# Fitting a nanobody to an AraC-type domain

The surface this nanobody covers is a stretch of β-strands and adjoining loops, with a positively charged patch beside a largely hydrophobic one. It belongs to an AraC-type arabinose-binding/dimerisation domain-containing protein from Acidobacteriota.

Target sequence: MQFNLAHEVEQLRTEEPWQTSGRNAKTIVKYPDFRIVLTVLKANMRIQEHRTVGRISVQIIVGHVRLHVGGETFDLPQDRLLALDAALPHDVEALEDSAFLLTIAFPATH

Starting nanobody (VHH): QVQLQESGGGLVQPGGSLRLSCAASGSSISIYDMGWYRQAPGKQRELVAAILSNGVIDYADSVKGRFTISRDNAKNTVYLQMNSLKPEDTAVYYCTAFNDKLYLEYWGQGTQVTVSS

Backbone model:
């Protein structure tokens, strides 16, 4: 599978959820044990996560995202990647219009 | 945003069958990855079966060939058909809905399945 991320980001920013809620997302890779999700956020949007599922990475494609994880704060500019273990609560704040990849690895069922 | 209610648990003899149902309200299940987890006393929760929003199905090795997950979008309900039940299947079974786009997971209250002679 091959994806043009710049094109996918542009597409997501033309869709209704971008205008109405300031965020949009697309699951670009979807297997039972593995996901890659592309997310776009407008500046000042904040996503609170109550529960961490799987082991994840957050990779910033464009913009600047702040993650609050277990009482720590991580500022992630473009090209920064942060890896997290599943058990940590976190939330995500866009400091400017941003796009990031969320890769999720779930525990194996076998 | 979505509420999940399990039903169909109970006491059954080894070799018996049960069908669990998970009725969803508040949102259509078609957008979620639906799953069944179980937790036996003193053990960690484990994924039993999943049916993803794209129709892909996966099972834990311990239940393959005995359990079948299905969904009925018109009834907004997910099922787990459990055949050839063993004492090792004794657990509380939880229905889950996962929205990977929002990274949000919802859980039902659970239903007890007890397999004992």

Residues are numbered sequentially along each chain, without an antibody numbering scheme. Every structure and every change in binding described here is computed, not measured.

At the start, binder Asp33 and Asp100 form salt bridges with target Lys30 and Arg35, while binder Phe98 and Tyr103 cover the hydrophobic area around target Ile104. Each candidate is made from, and compared with, the best design so far, called the incumbent.

## CDR2 and CDR3 around the basic patch

Q: What does D58S, in CDR2, do to binding?

A: Predicted affinity is higher, and this candidate becomes the incumbent. Like the aspartate, Ser58 rests on target Pro32 and hydrogen-bonds to Thr109, but it also packs against Thr109 and His110. A backbone hydrogen bond forms between binder Tyr59 and target His110, while one between binder Asp61 and target Thr109 disappears. The smaller, neutral side chain may let the target's tail settle closer.

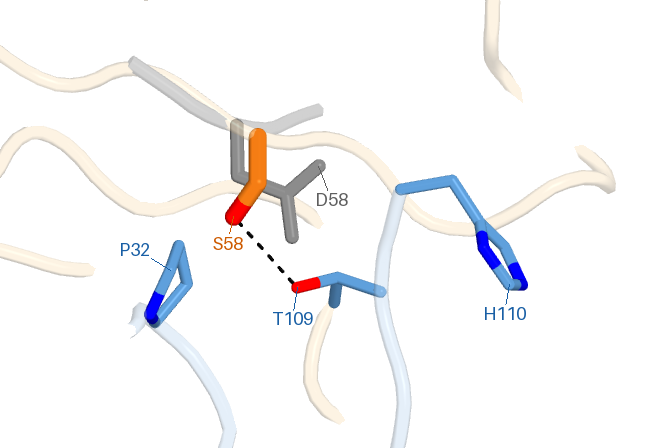
D58S beside target Pro32, Thr109 and His110, with the old side chain gray, the new one orange and target residues blue. Each close-up shows one of several predicted models, with close polar atoms joined by dashes; the text goes by what most predictions agree on, which may be fewer bonds.

Q: How does L52H+L102K, spanning CDR2 and CDR3, fare?

A: Computed binding goes down sharply. In the incumbent, Leu52 lies against target Lys30, Pro32 and Arg35, and binder Leu102 makes a backbone hydrogen bond to target Arg23. The candidate cannot be placed reliably, so its contacts are unknown. Both replacements put polar groups near basic target residues, and either could be responsible.

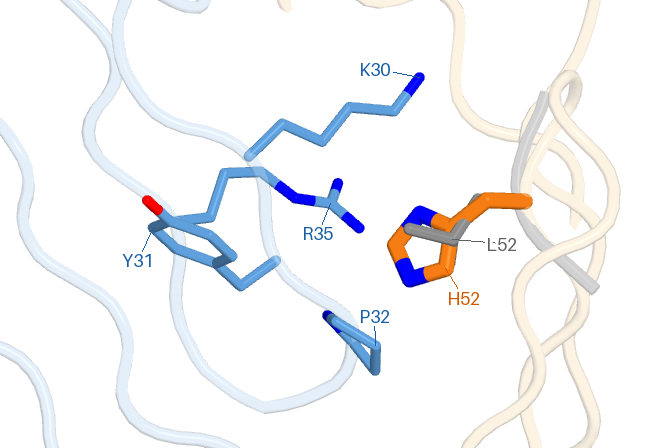
L52H with target Lys30, Tyr31, Pro32 and Arg35.

Q: What follows when K101R exchanges one basic CDR3 residue for another?

A: Predicted affinity is lower. Arginine touches target Ala25 just as lysine does, while binder Ser58 loses its packing with target Thr109 and His110. The local contacts offer no clear explanation.

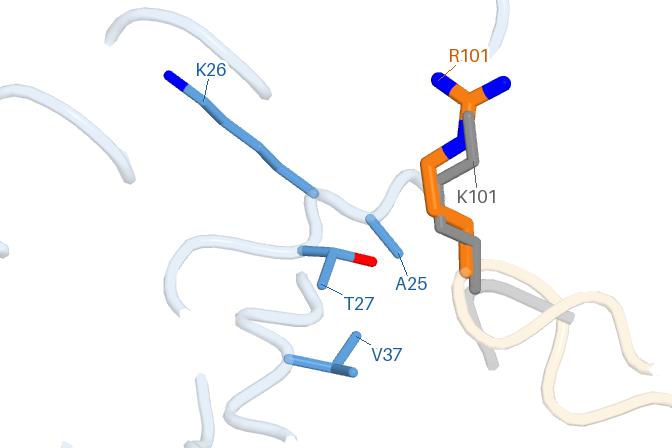
K101R near target Ala25, Lys26, Thr27 and Val37.

Q: What is the effect of L52I+Y103L, one replacement in each loop?

A: Predicted affinity is much lower. Binder Ile52 keeps target Lys30 and Pro32 but trades Arg35 for Tyr31. The incumbent's Tyr103 touches target His50, Thr52, His90 and Leu102 and hydrogen-bonds to His90, whereas leucine reaches only His50 and Leu102. Binder Asn54 and Ser58 also lose contacts. The missing ring and hydroxyl are a plausible cause, though the two replacements are not separated.

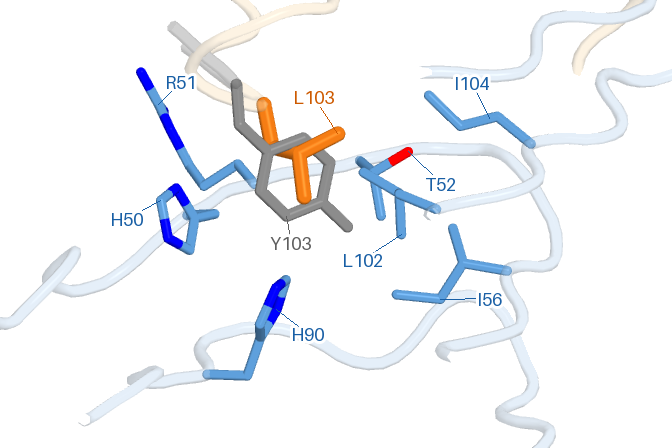
Y103L among target His50, Thr52, His90 and Leu102.

Q: Where does the CDR2 pair L52N+Y59I leave binding?

A: Computed binding goes far down, and no dependable model of the complex emerges. Asparagine puts a polar amide where binder Leu52 meets target Lys30, Pro32 and Arg35. Binder Tyr59 bonds to target His110 through its backbone, which isoleucine could in principle also do. This pair alone cannot show which replacement matters.

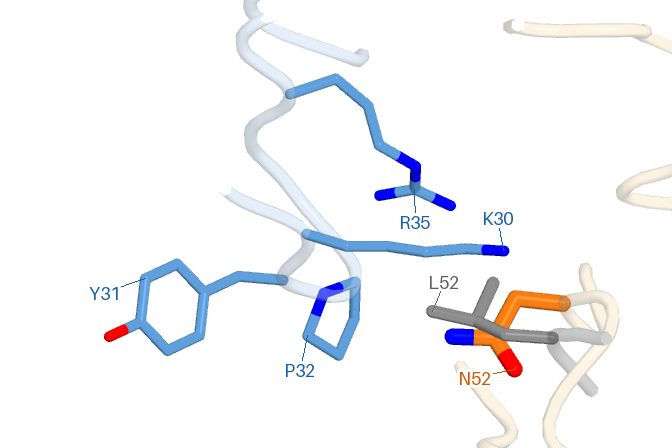
L52N beside target Lys30, Tyr31, Pro32 and Arg35.

Q: And what does L52N do by itself?

A: Predicted affinity is much lower, again without a trustworthy pose, so this replacement is sufficient for a large loss. Asparagine is close to leucine in size, which suggests that target Pro32 and the hydrocarbon stems of Lys30 and Arg35 need a nonpolar partner.

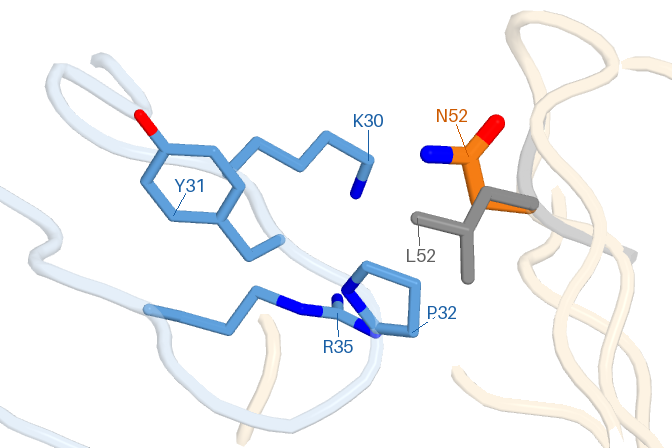
L52N, overlaid on the earlier design's pose, with target Lys30, Tyr31, Pro32 and Arg35.

Q: How does binding respond to N54L, further along CDR2?

A: Computed binding goes down steeply. Binder Asn54 leans on target Lys30, but the leucine candidate's position is too uncertain to read contacts from. Leucine may suit that charged neighbor poorly, or the loop may need a backbone turn that asparagine adopts more easily.

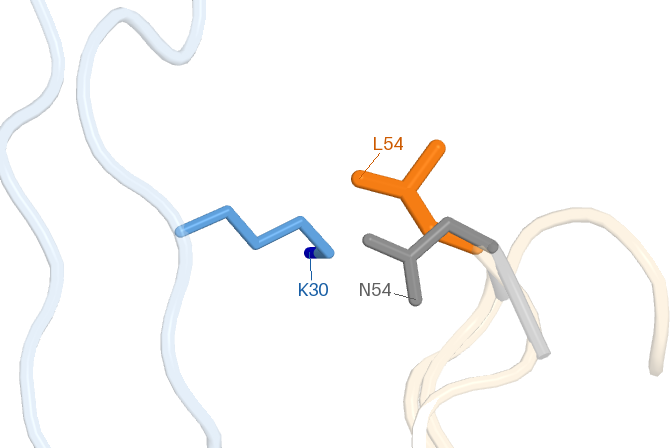
N54L, superimposed on the earlier design's pose, next to target Lys30.

Q: What comes of L52Y+S58T, both in CDR2?

A: The candidate has far lower predicted affinity, and its binding geometry is unresolved. Binder Leu52 and Ser58 both touch target Pro32, and Ser58 also holds Thr109 and His110. Both replacements add bulk, so crowding is possible, but neither can be singled out.

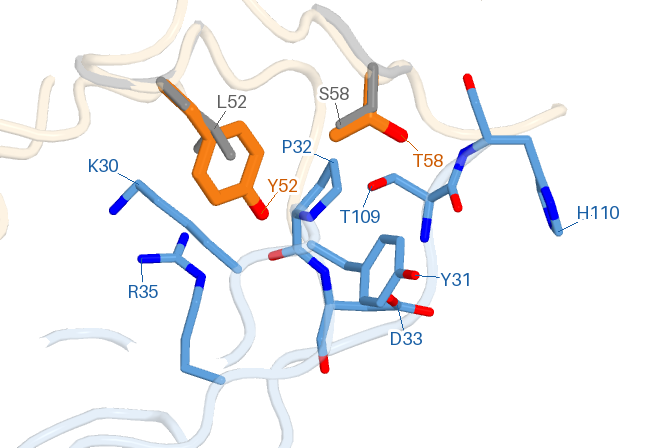
L52Y+S58T, placed on the earlier design's pose, with target Lys30, Pro32, Arg35, Thr109 and His110.

Q: What happens with S53D+K101R, in CDR2 and CDR3?

A: Computed binding goes up, and both replacements pass into the incumbent. Binder Ser53 only grazes target Lys30, whereas Asp53 forms a salt bridge with it. Binder position 101 gives up target Ala25 and brings its positive charge near Lys30. Packing is also lost between binder Asn54 and target Lys30, and between binder Ser58 and target His110. Since K101R alone lowers predicted affinity, the new salt bridge probably drives the gain.

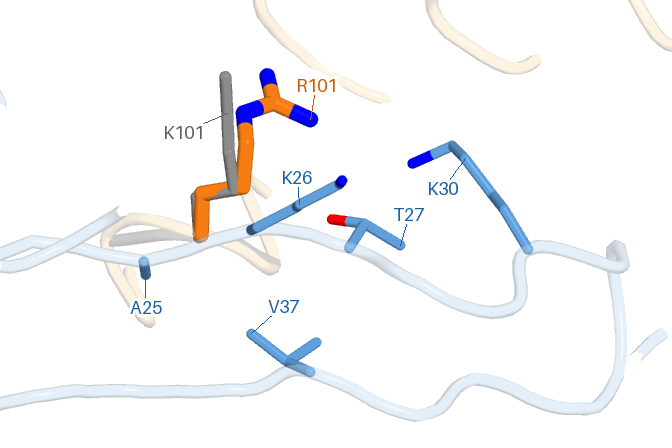
K101R with target Ala25, Thr27, Lys30 and Val37.

## CDR3 across the strands

Q: What does L102W in CDR3 change?

A: Predicted affinity is higher, making this the new incumbent. Tryptophan keeps the backbone hydrogen bond to target Arg23 and adds packing against Pro17, Arg23 and Asn24. Binder Arg101 leaves target Lys30, hydrogen-bonds to Asn24 and the Ala25 backbone, and rests on Ala25, although binder Asp100 loses target Val37. The broad indole ring appears to cover surface that leucine cannot, and may help position its neighbor.

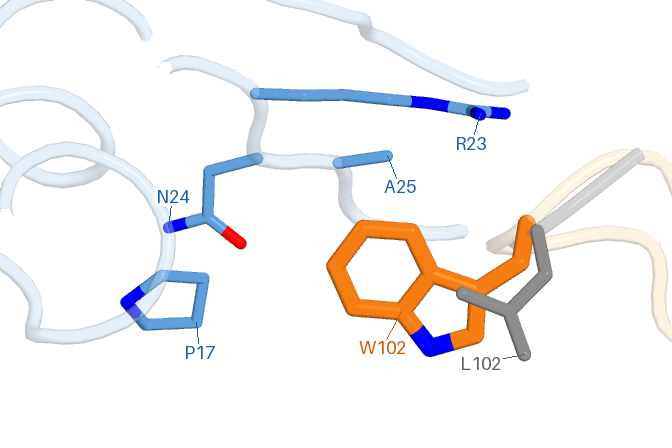
L102W against target Pro17, Arg23, Asn24 and Ala25.

Q: How does F98L, near the start of CDR3, compare?

A: Computed binding goes down a long way. Binder Phe98 spans target Ile104 and Phe106, while leucine reaches only Phe106. Binder Tyr103 also loses its backbone hydrogen bond to target His50. Hydrophobicity alone seems insufficient here without the ring's reach and flat shape.

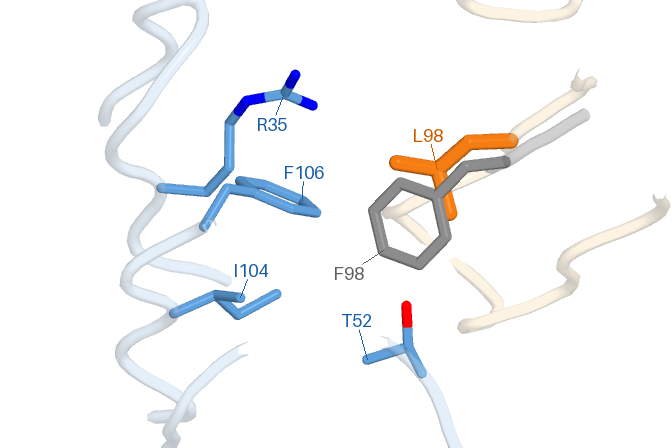
F98L near target Arg35, Thr52, Ile104 and Phe106.

Q: What results from W102D, in the middle of CDR3?

A: Predicted affinity is far lower. Aspartate merely brushes target Arg23 and Ile47, giving up tryptophan's packing with Pro17, Arg23 and Asn24 and the backbone bond. Binder Leu104 gains target His50, and binder Glu105 shifts from target Thr52 to Val53. No salt bridge forms with Arg23, so covering this site appears more useful than offering an opposite charge.

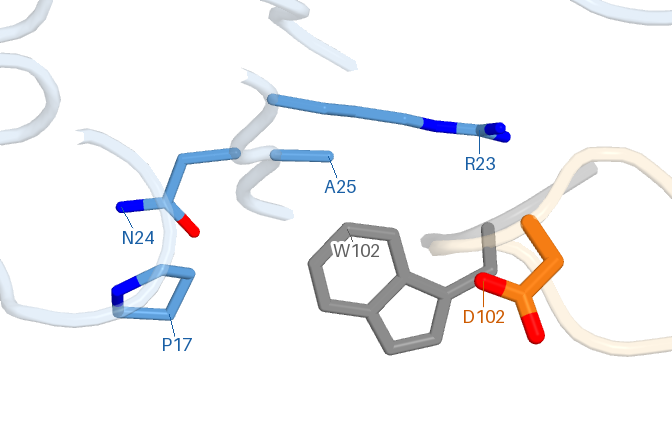
W102D with target Pro17, Arg23, Asn24 and Ala25.

## CDR1, CDR2 and the target's tail

Q: What does D33T+S58G, in CDR1 and CDR2, do?

A: It sends computed binding sharply down and leaves no reliable pose. Threonine lacks the charge with which binder Asp33 bridges to target Lys30 and Arg35. Glycine removes the side chain from binder Ser58, which sits against target Pro32, Thr109 and His110 in the incumbent. Either loss could matter.

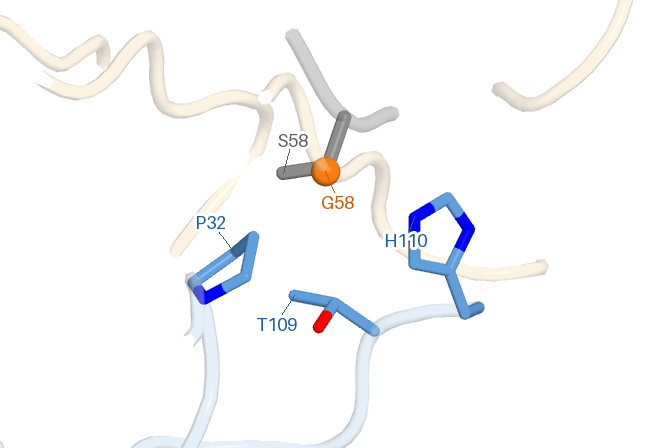
S58G beside target Pro32, Thr109 and His110.

## The strands and their neighboring loops

Q: How does the CDR3 replacement R101H turn out?

A: Predicted affinity is much lower. Histidine lies against target Ala25 and Lys26 but makes neither of arginine's hydrogen bonds, to Asn24 and the Ala25 backbone. Binder Trp102 loses target Pro17 and its bond to Arg23, and binder Tyr103 loses its bond to target His90. Arginine's long reach may brace this whole segment.

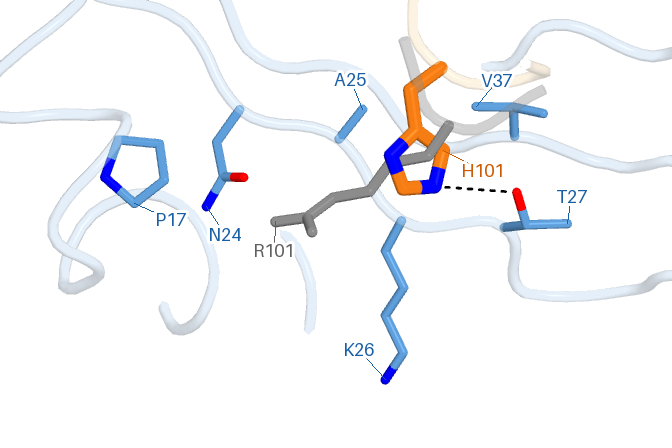
R101H near target Pro17, Asn24, Ala25 and Lys26.

Q: What is the outcome of S58D+Y103A, in CDR2 and CDR3?

A: Computed binding goes down heavily. Binder Tyr103 nestles among target His50, His90, Leu102 and Ile104, hydrogen-bonding to both histidines, while alanine scarcely reaches the surface. Binder Asp58 retains only target Pro32, and the backbone bond from binder Tyr59 to target His110 goes. Binder Trp102 shifts from target Pro17 toward Ala25 and Ile47. Both replacements plausibly contribute.

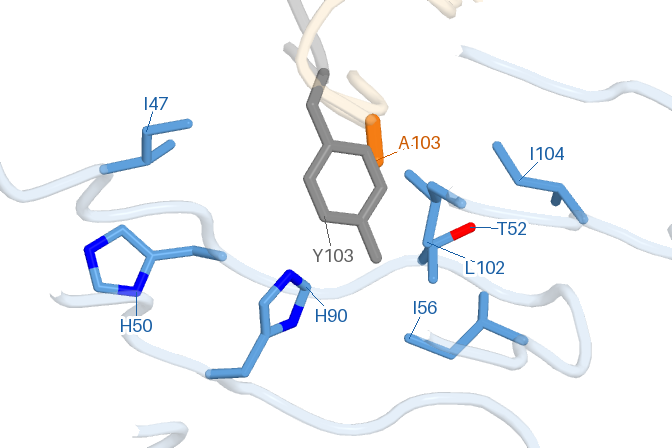
Y103A among target His50, His90, Leu102 and Ile104.

Q: What about Y103G as a single CDR3 replacement?

A: This gives far lower predicted affinity. Glycine makes only glancing contact with target His50 and Arg51, losing tyrosine's packing and hydrogen bonds. Binder Ser58, Trp102 and Glu105 each lose a contact too, though Trp102 picks up target Ala25. Together with the leucine and alanine candidates, this suggests that the site needs a large ring with a polar tip.

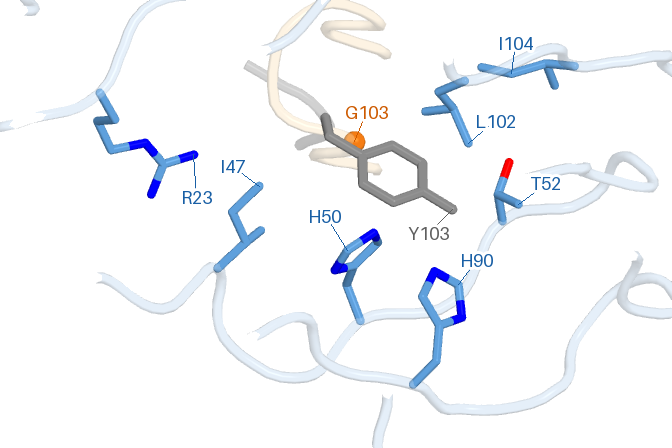
Y103G with target His50, Thr52, His90, Leu102 and Ile104.

Q: Toward the end of CDR3, what does E105T do?

A: Computed binding goes down greatly. Binder Glu105 touches and hydrogen-bonds to target Thr52, whereas threonine simply rests on Val53. Binder Tyr103 gains contact with target Thr52, but binder Trp102 loses target Pro17 and its bond to Arg23. Threonine may be too short to tether this end of the loop.

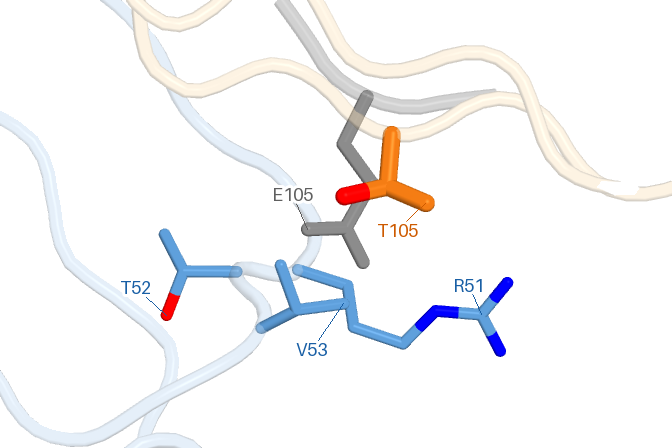
E105T beside target Arg51, Thr52 and Val53.

Q: How does R101L, also in CDR3, affect binding?

A: Predicted affinity is much lower. Like histidine, leucine meets target Ala25 and Lys26 without arginine's hydrogen bonds, and binder Trp102 and Tyr103 suffer the same losses. New packing, by binder Asp100 on target Val37 and binder Trp102 on target Ala25 and Ile47, does not compensate. Both candidates point to arginine's hydrogen bonds as a support for the loop.

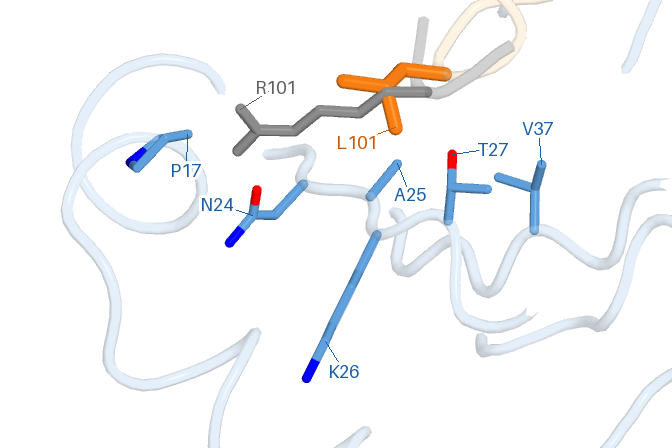
R101L near target Pro17, Asn24, Ala25 and Lys26.

## The whole interface

The best design overall carries S53D+D58S+K101R+L102W. Its predicted affinity is far higher than that of the starting nanobody, and its interface is modelled with confidence.

Final sequence: QVQLQESGGGLVQPGGSLRLSCAASGSSISIYDMGWYRQAPGKQRELVAAILDNGVISYADSVKGRFTISRDNAKNTVYLQMNSLKPEDTAVYYCTAFNDRWYLEYWGQGTQVTVSS

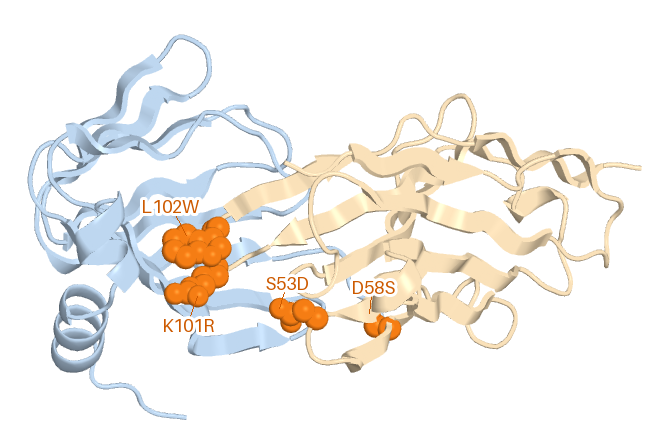
The final complex, with the target pale blue, the binder pale orange and side chains that differ from the start as orange spheres.

Facing target Lys30 and Arg35, the predictions favor acidic side chains: binder Asp33 and Asp100 pair with both, and Asp53 adds a bridge to Lys30. Beside target Pro32, they favor leucine at binder position 52 and a small serine at 58, which also engages the target's tail.

In CDR3, they favor three aromatic residues: Phe98 over target Ile104 and Phe106, Trp102 over target Pro17, Arg23 and Asn24, and Tyr103 against target His50 and His90. Long polar side chains, binder Arg101 and Glu105, add hydrogen bonds, although arginine's advantage appears only with Asp53 and Trp102 present.

The predictions argue against shrinking those aromatics, shortening binder Arg101 or Glu105, making position 52 polar or putting leucine at 54. The binder they favor sets negative charge against the basic patch and lays broad rings, flanked by hydrogen bonds, across the strands.